Recognition of a PEGA domain-containing protein by a helical minibinder

A tryptophan on a short helical stretch of the target was the landmark of this binding site. Around it lay phenylalanines, isoleucines and valines, forming a largely nonpolar surface that extended into neighboring loops and strands and had a few basic residues at its margins. The target was a PEGA domain-containing protein from Selenomonas, possibly only one domain of it, and the binder was a helical protein of 91 residues.

Target sequence: MDSTNNAQLTTNTEPAIIEVYRISRYVGMLCACKVYLDDTEIGRISNGDKQRFEVPLGLHEIRIKMNWSFLKSRPFSFKINNGDFIRLRFDFTFGGFATITSWWMVKAIFSGGKVIKIEQY

Starting binder sequence: NNPPEDEEHKRVAREVLEALEKKEDEIQKILLKAYNSDDDEEVKRLFEKLRELLKKAVEGVGDPEIAKKIVDFILGYFIDGVLEAKAEKKQ

The predicted pose of the binder on its target:
Amino acid sequence: MDSTNNAQLTTNTEPAIIEVYRISRYVGMLCACKVYLDDTEIGRISNGDKQRFEVPLGLHEIRIKMNWSFLKSRPFSFKINNGDFIRLRFDFTFGGFATITSWWMVKAIFSGGKVIKIEQY
Amino acid sequence: NNPPEDEEHKRVAREVLEALEKKEDEIQKILLKAYNSDDDEEVKRLFEKLRELLKKAVEGVGDPEIAKKIVDFILGYFIDGVLEAKAEKKQ
């Protein structure tokens, strides 16, 4: 018997699944990223890994936060129906050539910018 | 409210950035050389040179363990930035 079969959440519905993929990078490679569902930490994802999570029906937000907190994503909002499967990936945002030529790009990371982006694919 | 450890990490990050800013021209020179190089072994050597430069630049920062984590992140950010820029150049 599946422990998630408890009718506490819904009477005859099955929670949806989200799959979260962390794109492999050098930045932060030794640190896990925390996955938050509606401000509750539901898991941690290492560099290059995928994980699946059961999600109750309705409106939800996913947010990604690296170990030391101010490196985070904007919330990704979604609405989910019975049996849905949603595939998300996240990555870090880079300034392209400006990363090389502009000190402001480095300072933007630490001034509270949203340097982690989440997208559905 | 932010957790206390977040505020401490932000303070150390500011100190690290101030220290690195004094080396901005040297950092940029290394990054540009790596960007323009088609020799993978030279690029690796330049990234190691960058690592040592950043490590030395922050030796005086008051929380060495946190400073090391911030430097490791910044180094990775620079490496990924150069590699992304090189990939865009080849399109």

All structures and outcomes described here were predicted by computation, and none came from an assay.

In the starting model, the binder's first helix ran past target residues W68, F70, F110 and the landmark W103, and on to I100 and F97. Its third helix met the target loop from R25 to G28, along with F94, V106 and I109. Each mutant was made from, and compared with, the best design so far, called the parent sequence.

1. The first mutant, A13G/L32V, shortened two side chains on helix 1. A13 had rested against target F110, and L32 against target F97 and I100. The pair was predicted to destabilize the complex, and the parent sequence was kept. G13 only grazed F110, while V32 made no lasting contact with the target. Lost nonpolar contact was a likely cause, and both glycine and valine are poorer helix formers than the residues they replaced. The cost could not be assigned to either edit alone.

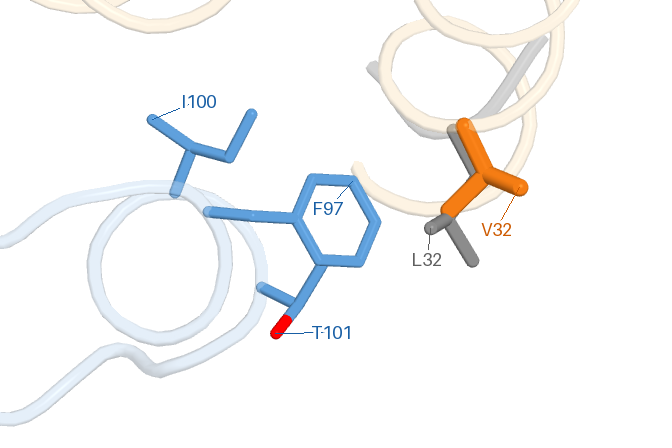
The L32V edit near target F97, I100 and T101, with the old side chain in gray, the new one in orange and target residues in blue. Each close-up shows one of several predicted models, with close polar atoms joined by dashes; the text follows the consensus of the predictions, so the two can differ.

2. K10R exchanged one long basic residue for another on helix 1, where the lysine had lain against target F70. Computed binding was essentially unchanged, and the edit was not carried forward. The arginine met the same ring. Both residues can offer an aromatic face a run of methylene groups and a positive charge, which probably made them equivalent here.

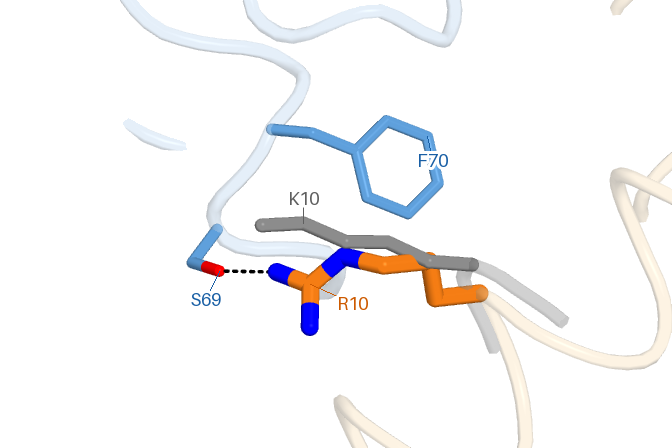
Binder position 10 in K10R, shown with target S69 and F70.

3. L20E placed a carboxylate on helix 1 where a leucine had touched target W103. Computed binding went down sharply, and the edit was discarded. The mutant could not be placed on the target with confidence, so its contacts could not be described. The likely difficulty was that glutamate removed a hydrophobic partner for the indole ring and brought in a charge that is costly to shield from water.

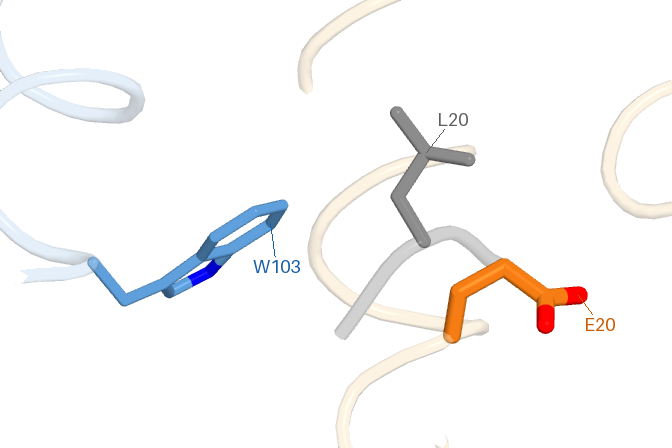
L20E beside target W103, with the mutant laid onto the pose of the parent sequence.

4. L20M replaced the same leucine, still in contact with target W103, with an unbranched, sulfur-containing side chain. The predicted stability of the complex stayed about the same, so leucine remained. Methionine preserved the contact with the tryptophan. Taken with the glutamate result, this suggested that position 20 depended more on nonpolar character than on the exact shape of leucine.

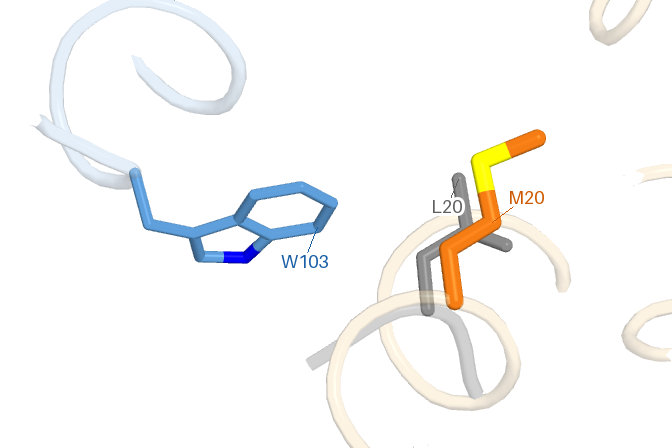
The L20M edit and target W103.

5. E21D removed a methylene group from the next residue along helix 1, a glutamate that had also leaned on target W103. The edit was predicted to be roughly neutral and was not adopted. D21 formed a hydrogen bond to W103 and a salt bridge with target K107, and binder I74 and Y77 gained contact with target V106. These additions brought no clear return, perhaps because polar pairs near solvent largely replace interactions that the same groups already make with water.

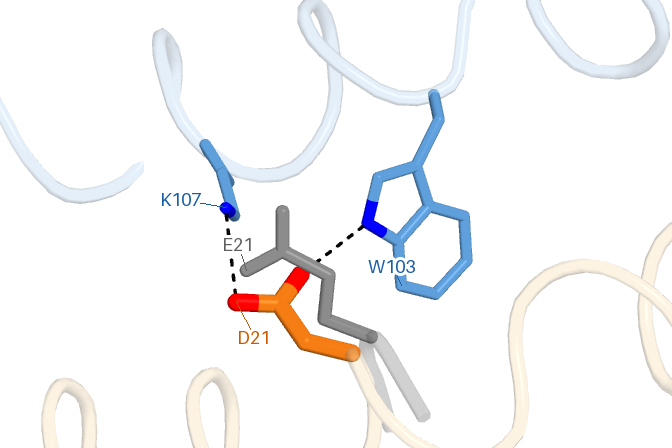
E21D shown with target W103 and K107.

6. Y77M exchanged an aromatic ring for a flexible thioether on helix 3. The tyrosine had sat against target F94, T99 and I109. This edit was predicted to stabilize the complex, and the mutant became the parent sequence. M77 kept the contact with F94 and reached target V27 and V106. Nearby, binder F73 met F94, A85 met target F97, and E84 formed a hydrogen bond to the backbone of target G96, although L32 lost its contacts and D80 left F94. Methionine probably adapted to this nonpolar hollow better than a rigid ring with a hydroxyl group, allowing helix 3 to settle differently.

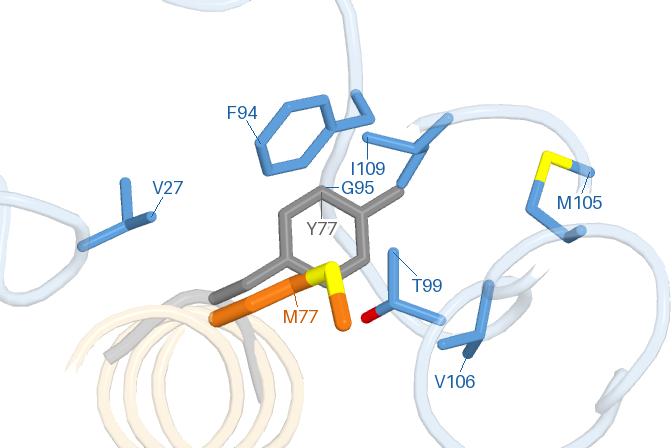
Y77M among target V27, F94, T99, V106 and I109.

7. K44D/M77Y reversed a charge on helix 2 and restored tyrosine on helix 3. K44 had made no persistent target contact, whereas M77 had touched target V27, F94 and V106. Computed binding went down, and neither edit was kept. D44 also stayed clear of the target. Y77 contacted F94, T99, V106 and I109 but missed V27, and binder F73 traded F94 for I109. The result agreed with the earlier preference for methionine, though the charge reversal may have contributed through the binder's own fold.

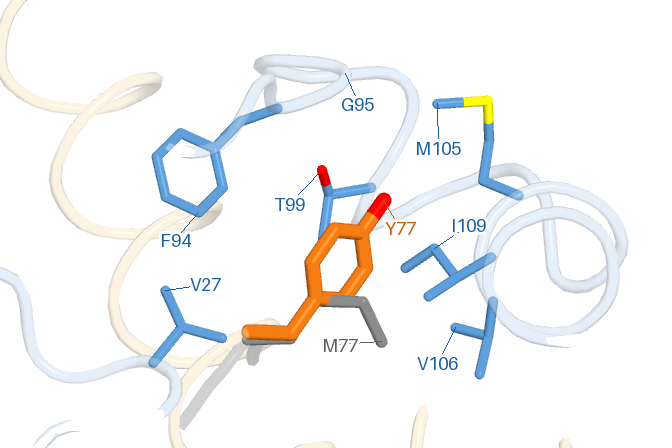
The M77Y edit with target V27, F94, T99, V106 and I109.

8. F78A removed a phenyl ring from helix 3 that had contacted target V106. The truncation was predicted to destabilize the complex, so phenylalanine stayed. A78 merely brushed target T99, while binder M77 lost V106 and D80 lost its close contact with target R25. A new hydrogen bond from binder Q28 to the backbone of target I100 did not compensate. The ring probably both covered V106 and helped position its neighbors.

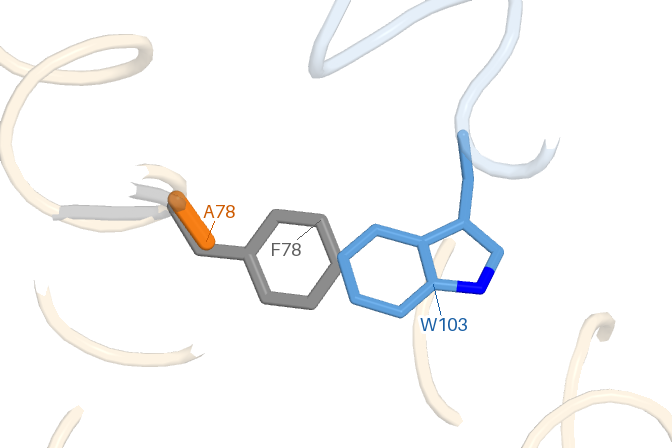
F78A and target W103, with the parent binder laid onto the mutant's pose.

9. K10R/L83Y combined an edit on helix 1 with one on helix 3. K10 had lain against target F70, and L83 against target Y26. Computed binding went up, and both edits entered the parent sequence. R10 and Y83 each kept the partner of the residue it replaced. Because K10R had been neutral in an earlier background, the tyrosine was the more plausible source of the gain, perhaps through ring-to-ring contact with Y26. L83Y was not tested alone, however, so the credit belonged to the pair.

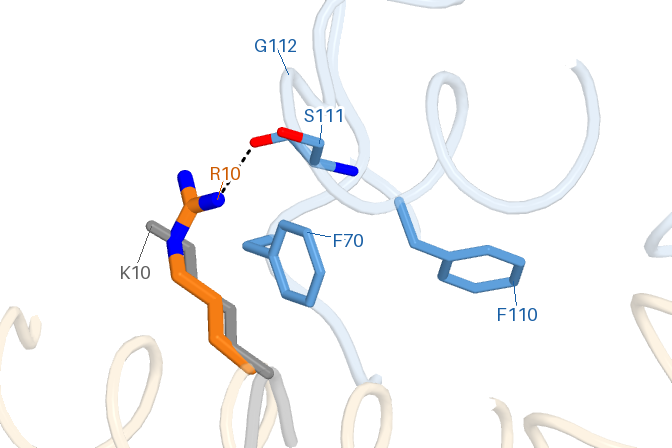
The K10R edit with target F70, F110, S111 and G112.

10. V82L lengthened a side chain on helix 3 that had been touching target I100. The complex was predicted to be less stable, and valine was retained. L82 still met I100 and binder L17 gained contact with target W103, but Y83 came away from target Y26. The extra bulk may have shifted this end of the helix enough to part the two tyrosines.

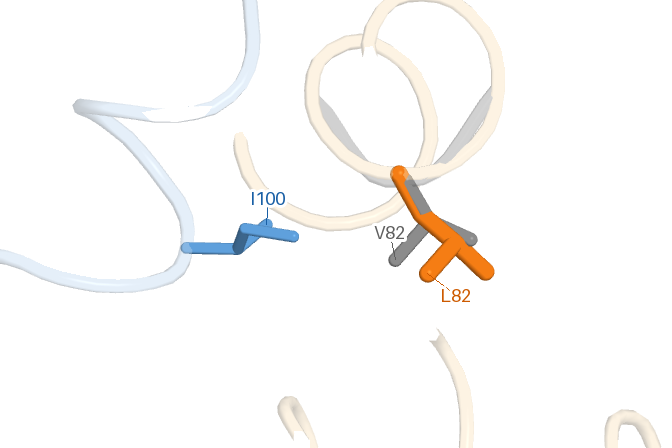
V82L next to target I100.

11. L54M/M77Y paired a conservative edit on helix 2 with the return of tyrosine at position 77. L54 had no regular partner on the target, while M77, in the current parent sequence, touched target V27, F94, T99, V106 and I109. Computed binding fell, and the mutant was set aside. M54 remained outside the interface, and Y77 reached neither V27 nor V106. Farther away, binder D6 exchanged its salt bridge with target K65 for hydrogen bonds to S69, and H9 lost its hydrogen bond to the backbone of target W68. A poorer fit of tyrosine was again the simplest reading, although an effect of L54M could not be excluded.

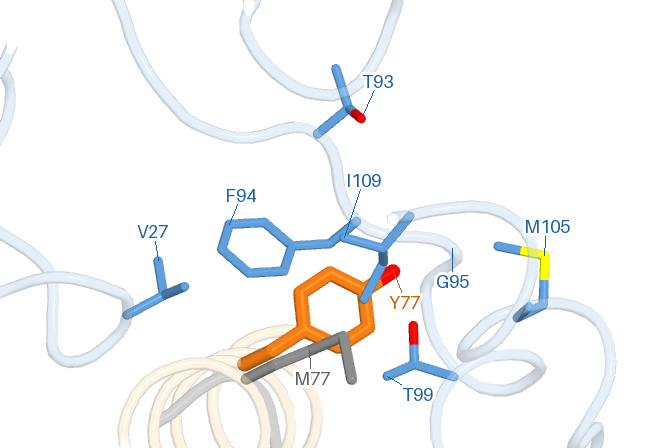
M77Y shown with target V27, F94, T99 and I109.

12. K69F/M77A enlarged one residue of helix 3 and shrank another. K69 had lain against target W68, and M77 had spanned the hollow between target V27, F94, T99, V106 and I109. Together the edits were predicted to destabilize the complex, and both were dropped. F69 spread across target C31, M66, W68 and L71, but A77 retained only V27 and F94, and binder F73 lost target F110. Space left empty at position 77 may have outweighed the new aromatic contacts, though the separate effect of K69F remained unknown.

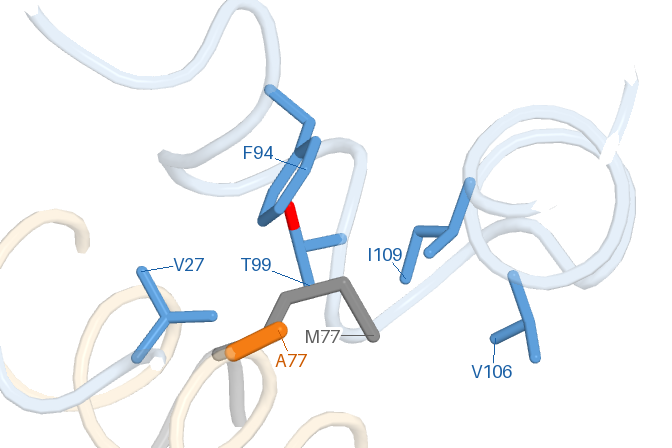
M77A among target V27, F94, T99, V106 and I109.

13. Y35W/G76A added bulk to helices 1 and 3. Y35 had rested on target F97 and I100, and G76 had only skimmed target Y26 and V27. Computed binding went down steeply, leaving the parent sequence in place. W35 kept the tyrosine's partners and A76 made contact with V27, but binder D6 lost its salt bridge with target K65 and H9 its hydrogen bond to W68. Either the methyl group, close to the target loop, or the larger ring could have displaced the binder. The mutant did not distinguish between them.

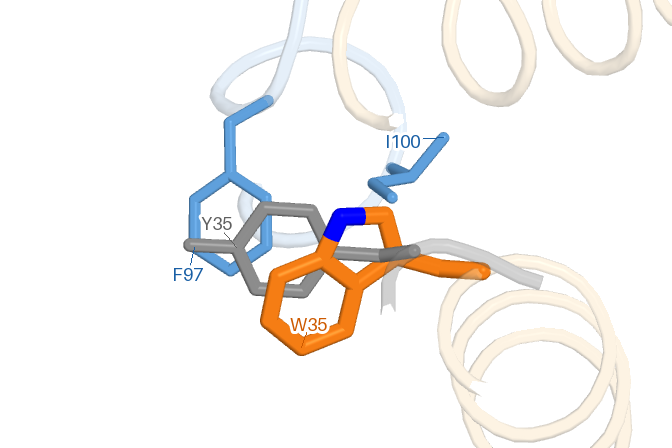
The Y35W edit beside target F97 and I100.

14. R10W put an indole on helix 1 in place of the arginine lying against target F70. A large destabilization of the complex was predicted, and arginine stayed. W10 touched both F70 and target F110, yet binder D6 lost its contacts with target K65 and F70, and L17 lost target K107. Since lysine and arginine had performed alike, this position seemed to suit a slender, flexible, basic side chain. A broad, rigid ring may have pushed the helix out of place.

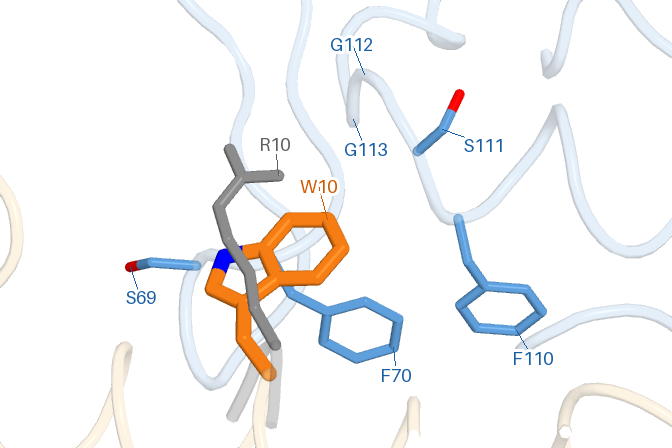
R10W with target S69, F70, F110 and S111.

15. F78A was tried again, now in the parent sequence carrying R10 and Y83, where F78 still contacted target V106. Computed binding went down, and the edit was not kept. The alanine barely reached target I100, and new contacts of binder L17 with target W103 and of F73 with target G28 did not offset the loss. The same result in two backgrounds supported a role for the ring in filling space beside V106.

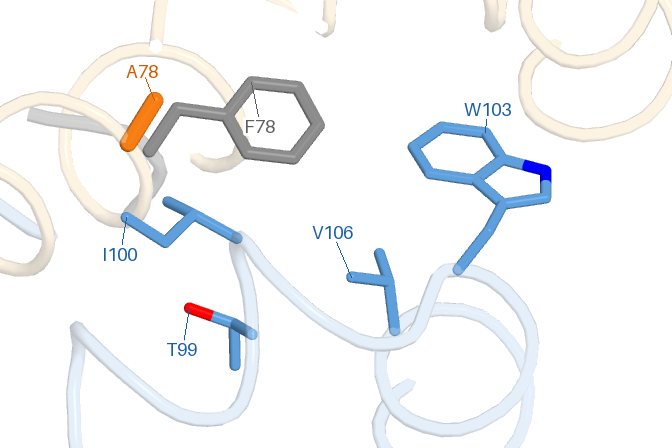
F78A shown with target T99, I100, W103 and V106.

16. Q28N shortened an amide side chain on helix 1 that had made only glancing contact with target I100 and T101. The edit was predicted to destabilize the complex greatly and was discarded. N28 formed a hydrogen bond to target W103, and binder I27 and F78 also gained contact with that ring. These contacts did not explain the loss. Asparagine's lower helix propensity, or a rearrangement around the tryptophan, may have played a part.

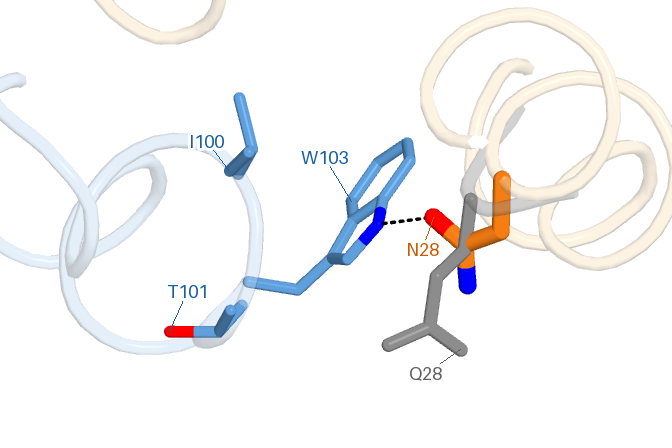
Q28N near target I100, T101 and W103.

The best design overall was mutant 9, which differed from the start by K10R/Y77M/L83Y. It was predicted to bind better than the starting design, and its interface was modelled with confidence.

Final binder sequence: NNPPEDEEHRRVAREVLEALEKKEDEIQKILLKAYNSDDDEEVKRLFEKLRELLKKAVEGVGDPEIAKKIVDFILGMFIDGVYEAKAEKKQ

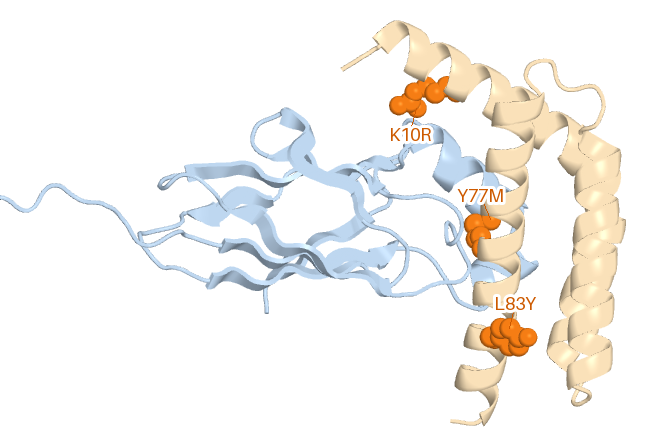
The whole final complex, with the target in pale blue, the binder in pale orange and the side chains that differ from the start as orange spheres.

For this target, the predictions favored a nonpolar center with side chains closely matched to the available space. On binder helix 3, this meant flexible methionine at 77 among target V27, F94 and V106, phenylalanine at 78 against V106, and compact valine at 82 against I100. Tyrosine at 83, facing target Y26, was favored in combination with R10. On helix 1, position 20 suited leucine or methionine against target W103, position 21 accepted either acidic residue, and position 10 took lysine or arginine against target F70. Binder I70, F73 and I74 supplied further nonpolar contact, and D6, D80 and E84 paired with target K65 and R25 at the margins, although none of these was varied.

The predictions argued against a carboxylate at 20, tryptophan at 10, asparagine at 28, tyrosine at 77, alanine at 78 and leucine at 82. They also disfavored A13G/L32V, K69F/M77A and Y35W/G76A as pairs. Added contacts or hydrogen bonds were not enough in themselves, and the models favored edits that fitted locally while leaving both helices seated on the target.